Client: The target is a biotin attachment protein from Alphaproteobacteria, possibly one domain of it: MADSVPLVVPDGLWEEDDAEAVVSAWLYEEGDCVTEGRVICELMVEKVSFDIEAPASGILKIVAKKEVSVSRGDLLAQIEA

The starting nanobody, numbered sequentially along its chain, is: QVQLQESGGGLVQPGGSLRLSCAASGSGASKSARGWYRQPPGKQREWVATITSGGKTFYADSVKGRFAISRDNAKNTVYLQMNDLKPEDTAVYYCNAMLGGSYSWGQGTQVTVSS

Consultant: All structures and binding effects here are predictions, not measurements, and may be mistaken.

Client: If F58W is made in CDR2, would you call the result a stronger or weaker binder?

Consultant: Stronger, by prediction. The binder's Phe58 rests against the target's Pro6, while the larger tryptophan keeps that contact and also reaches Val8. Covering more of this nonpolar strand probably helps. F58W is carried forward.

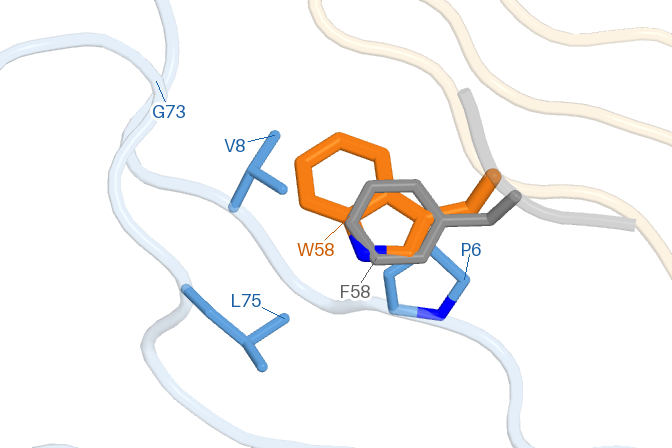
F58W with the target's Pro6, Val8, Gly73 and Leu75; in close-ups the old side chain is gray, the new one orange and the target's residues blue. Throughout, dashed lines are the polar contacts of just the one model drawn; the text follows the consensus of the predictions, so the two can differ.

Client: Describe how the Y103D variant binds compared with the best design so far.

Consultant: It is predicted to bind far more weakly. In CDR3, Tyr103 lies against the target's Glu53 and Pro55, whereas the aspartate variant cannot be placed reliably. Losing the ring and bringing a negative charge near Glu53 could both hurt. Tyr103 stays.

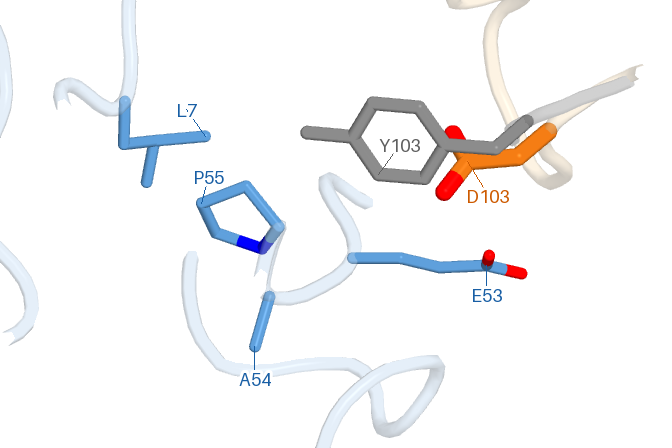
Y103D laid onto the earlier design's pose, with the target's Leu7, Glu53, Ala54 and Pro55.

Client: Does the M98F variant still hold onto the target as well as before?

Consultant: Yes, and far better in the prediction. Met98 in CDR3 touches the target's Leu7 and Pro10, and phenylalanine adds Val8. A rigid ring plausibly fills this hydrophobic patch better than a flexible chain. The binder's Leu99 and Gly100 also regain contacts with the target's Asp11, though its Ser53 loses a hydrogen bond there. M98F is kept.

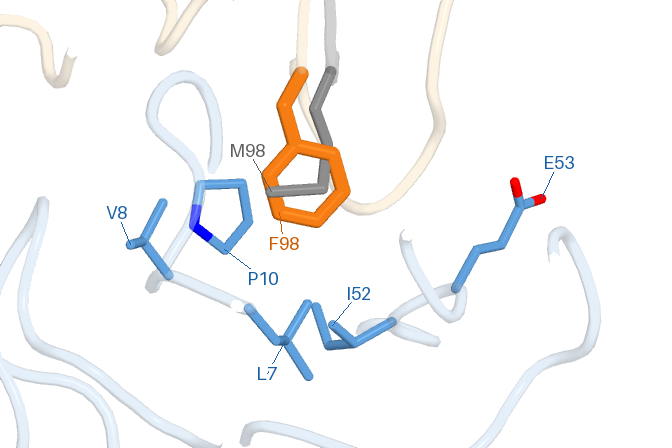
M98F with the target's Leu7, Val8, Pro10, Ile52 and Glu53.

Client: Is binding worse or better with S102K?

Consultant: Neither; predicted binding is about unchanged. Ser102 in CDR3 hydrogen-bonds to the target's Glu53, while lysine leans against it without forming a salt bridge. New hydrogen bonds, from the binder's Tyr103 backbone to Glu53 and its Ser53 to the target's Asp11, may compensate. Ser102 stays.

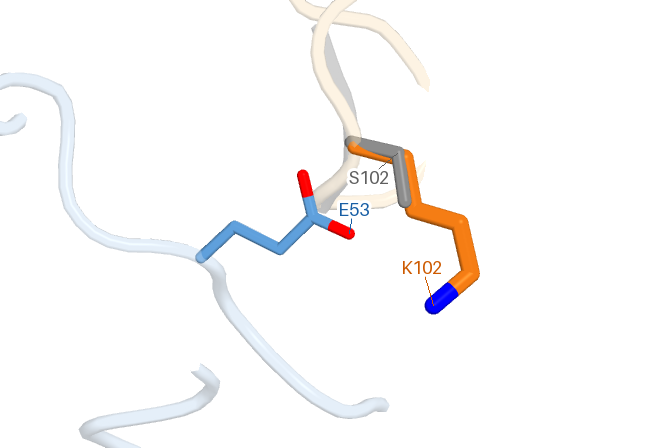
S102K with the target's Glu53.

Client: If K31S and W58Y are made together, is the result a stronger or weaker binder?

Consultant: Neither; the computed binding is comparable. In CDR1, Lys31 touches the target's Asp11, and serine hydrogen-bonds to it instead. Tyr58 keeps the target's Pro6 but loses Val8, while the binder's Phe98 picks up Ile52. Gains and losses may cancel, and neither replacement is adopted.

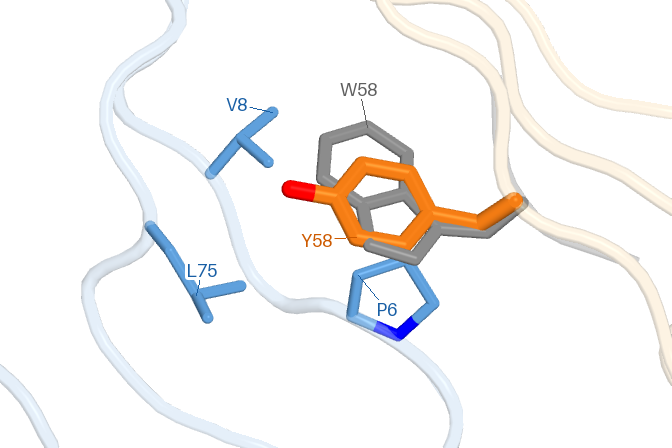
W58Y with the target's Pro6, Val8 and Leu75.

Client: Describe how the variant with S32G and Y103M compares with the best design so far.

Consultant: It is expected to bind more weakly. Ser32 in CDR1 only grazes the target's Asp11, whereas glycine makes a backbone hydrogen bond to it. Met103 keeps the target's Pro55 but trades Glu53 for Glu36. A few contacts appear elsewhere, yet do not rescue it. The missing ring is a plausible cause, though the two effects cannot be separated. Both are dropped.

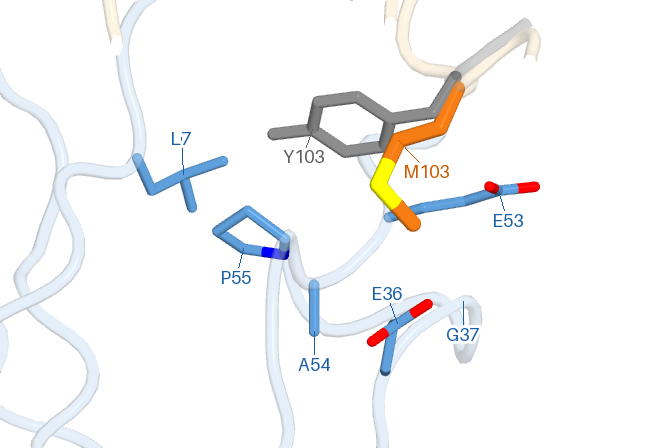
Y103M with the target's Leu7, Glu36, Gly37, Glu53, Ala54 and Pro55.

Client: Does the Y103V variant hold onto the target as well as before?

Consultant: No, it is predicted to hold on far less well, and no dependable binding arrangement emerges. Valine is uncharged, so charge alone cannot explain this position's sensitivity. Its short, branched side chain probably cannot span the target's Glu53 and Pro55 as the ring does. Tyr103 remains.

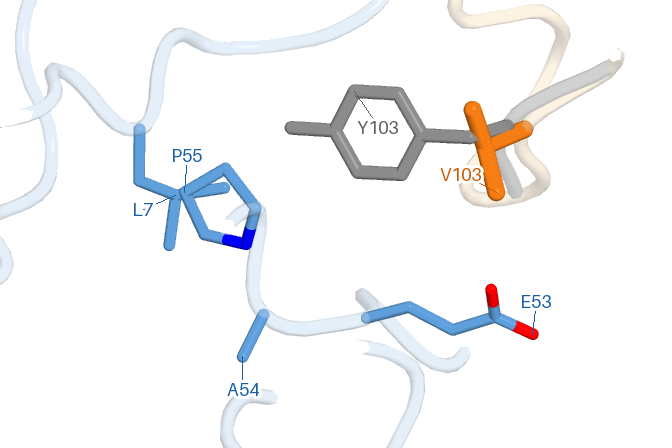
Y103V laid onto the earlier design's pose, with the target's Leu7, Glu53, Ala54 and Pro55.

Client: Is binding worse or better with T50I and G101S?

Consultant: Far worse, by prediction, with the binder's placement left uncertain. Before the change, Thr50 in CDR2 meets the target's Pro6, and Gly101 in CDR3 forms a hydrogen bond with the target's Glu53, backbone to backbone. A side chain at 101 might disturb that close approach, but isoleucine could also crowd Pro6. Neither is kept.

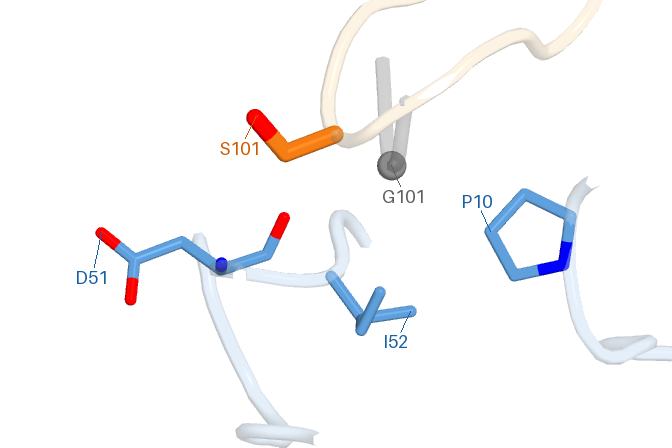
G101S laid onto the earlier design's pose, with the target's Pro10, Asp51 and Ile52.

Client: If L99S is made, would you call the result stronger or weaker?

Consultant: Weaker, in the prediction. Leu99 in CDR3 sits against the target's Asp11, which serine scarcely reaches. The binder's Phe98 also exchanges the target's Val8 for Ile52, although its Thr52 picks up Val8 and its Ser53 bonds to Asp11. Leucine's reach seems to matter more here than a polar group, so it stays.

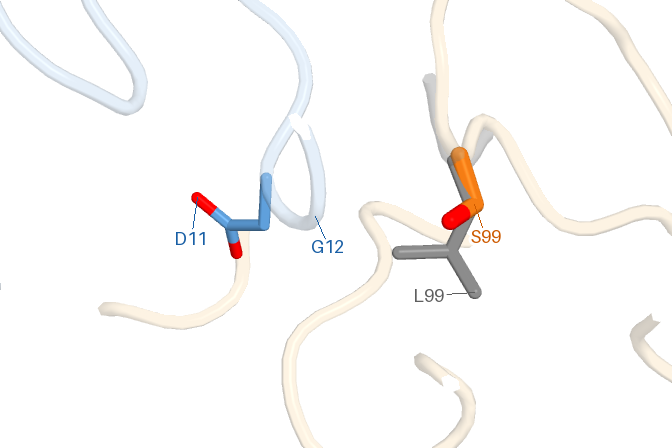
L99S with the target's Asp11 and Gly12.

Client: Describe how the variant with T50R and G100W binds relative to the best design so far.

Consultant: It is modelled as binding far more weakly, with no trustworthy fit. Arginine puts a long, charged chain where Thr50 meets the target's nonpolar Pro6. Tryptophan adds bulk where the Gly100 backbone hydrogen-bonds to that of the target's Asp11. Either could be responsible, and both are discarded.

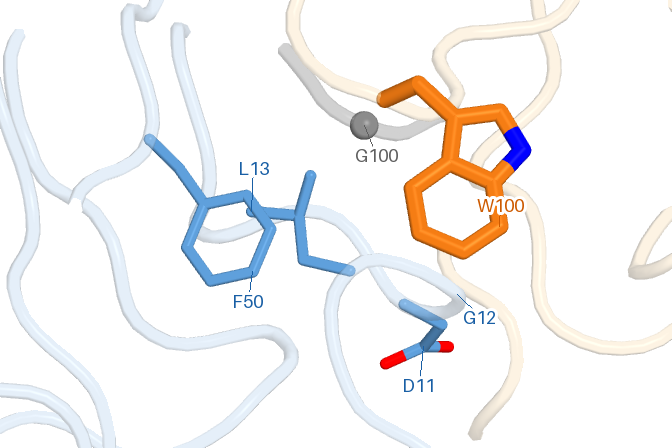
G100W with the target's Asp11, Gly12, Leu13 and Phe50.

Client: With K31I and W58F, does the binder hold on as well as before?

Consultant: No, the predicted hold is far poorer, and the complex is too uncertain to read contacts from. Isoleucine replaces the positive Lys31 beside the target's Asp11, and position 58 reverts to the smaller ring that earlier reached Pro6 but not Val8. Since the starting design accommodates Phe58, isoleucine may contribute, but this round cannot apportion blame. Neither is adopted.

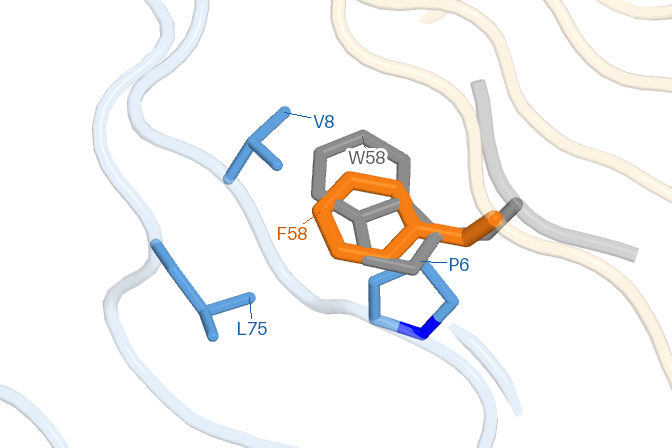
W58F with the target's Pro6, Val8 and Leu75.

Client: Is binding worse or better with A33V and Y103F?

Consultant: Better, as computed. Ala33 in CDR1 only brushes the target's Val8, while valine makes full contact, although the binder's Phe98 lets go of it. Phe103 keeps the target's Glu53 and Pro55, adds Ala54 and makes a backbone hydrogen bond to Glu53. The binder's Ser53 also regains its bond to the target's Asp11. Tyrosine's hydroxyl appears dispensable, but neither replacement can take the credit alone. Both are carried forward.

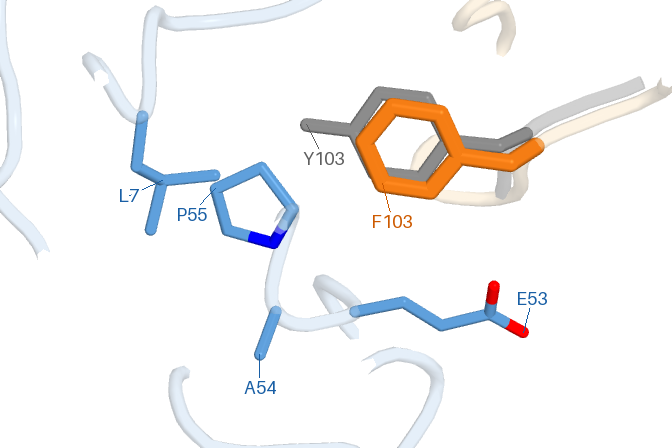
Y103F with the target's Leu7, Glu53, Ala54 and Pro55.

Client: If G101H is made, is the result a stronger or weaker binder?

Consultant: Much weaker, by prediction. Glycine's backbone bond to the target's Glu53 disappears, and histidine only skims Leu13, Asp51 and Glu53. The binder's Tyr37 loses its hydrogen bond to the target's Pro55, and its Leu99 leaves Asp11 and Gly12, despite new contacts from CDR1. This suggests that a side chain here pushes the binder out of position. Gly101 stays.

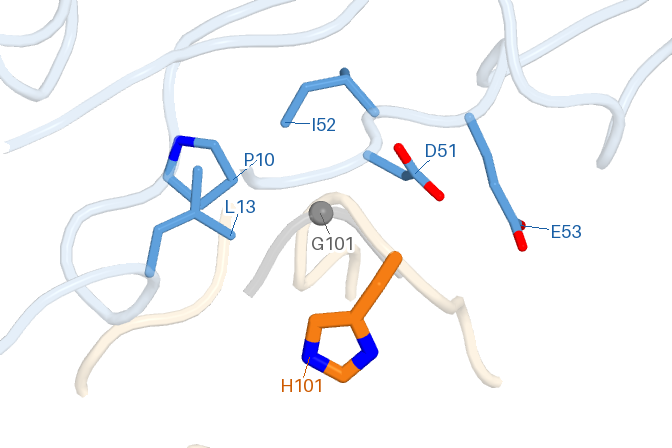
G101H with the target's Pro10, Leu13, Asp51, Ile52 and Glu53.

Client: Describe how the S53R variant binds compared with the best design so far.

Consultant: It is expected to bind about equally well. The binder's Ser53, in CDR2, hydrogen-bonds to the target's Asp11. Arginine makes a salt bridge there but also approaches the target's Arg72, so repulsion may offset the attraction. Serine is retained.

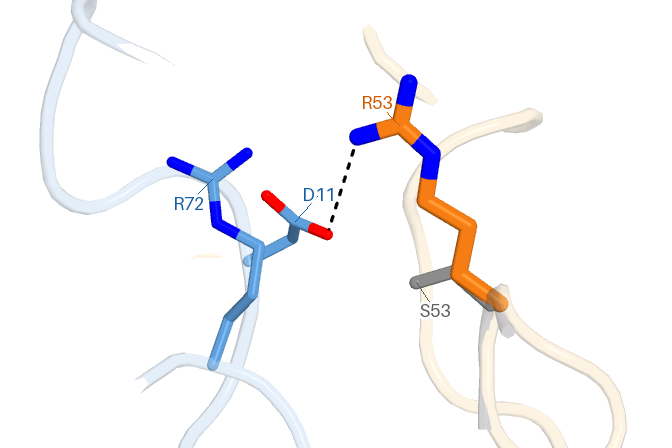
S53R with the target's Asp11 and Arg72.

Client: Does the S102N variant still hold onto the target as well as before?

Consultant: Yes, about as well in the prediction. Like lysine earlier, asparagine touches the target's Glu53 without serine's hydrogen bond, which suggests that bond contributes little. Ser102 stays.

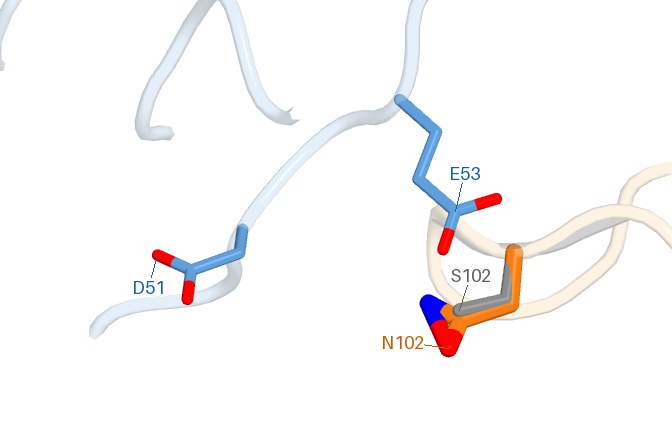
S102N with the target's Asp51 and Glu53.

Client: Is binding worse or better with L99V and G101D?

Consultant: It is predicted to be far worse, and the binder finds no convincing position. Valine shortens the side chain that covers the target's Asp11 and Gly12. Aspartate replaces the backbone-bonded glycine and brings negative charge near the target's Asp51 and Glu53. Earlier rounds make both suspect, and neither is kept.

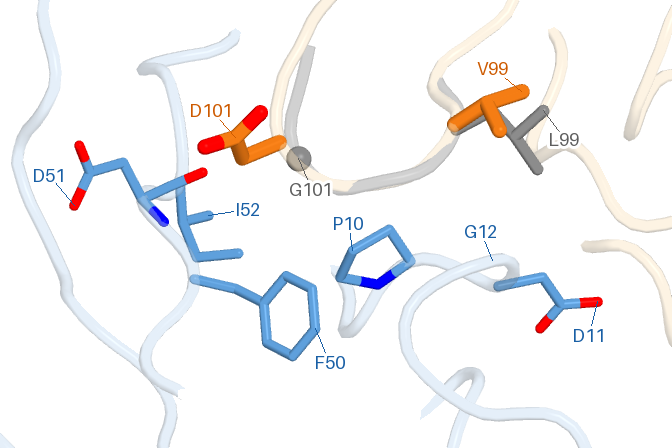
G101D and L99V laid onto the earlier design's pose, with the target's Pro10, Asp11, Gly12, Phe50, Asp51 and Ile52.

Client: Which design comes out best overall?

Consultant: The one with A33V, F58W, M98F and Y103F. It is predicted to bind far better than the start, with moderate confidence in its interface. Its sequence is: QVQLQESGGGLVQPGGSLRLSCAASGSGASKSVRGWYRQPPGKQREWVATITSGGKTWYADSVKGRFAISRDNAKNTVYLQMNDLKPEDTAVYYCNAFLGGSFSWGQGTQVTVSS

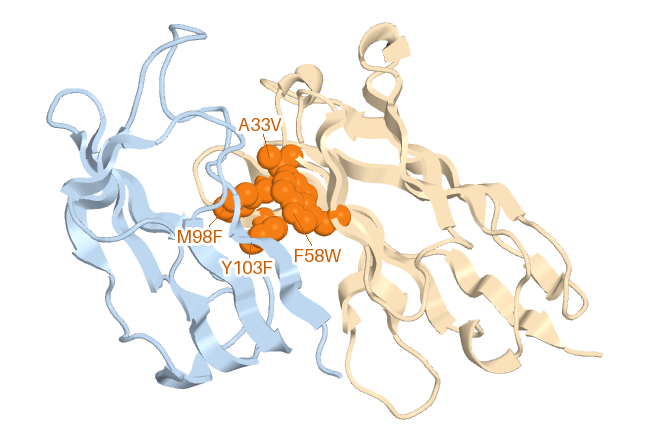
The whole final complex, with the target pale blue, the binder pale orange and the side chains that differ from the start as orange spheres.

Client: What does this target want from a binder?

Consultant: The predictions favor nonpolar cover for the target's stretch from Pro6 to Pro10, especially the binder's Phe98 and Trp58, alongside Val33, Trp47 and Thr50. They also favor an aromatic ring at binder position 103, over the target's Glu53 to Pro55, and leucine at 99, against Asp11 and Gly12.

Keep the binder's Gly100 and Gly101, which bond to the target's backbone at Asp11 and Glu53, though only position 101 is tested alone. In the framework, Tyr37 bonds to the target's Pro55 backbone and Arg45 forms a salt bridge with Glu36, but neither is varied.

Binder positions 53 and 102 tolerate the polar alternatives tried, with no predicted gain from positive charge. The predictions argue against side chains at 101, shorter residues at 99 and losing the ring at 103, and less certainly against bulk at 50 or 100 and isoleucine at 31.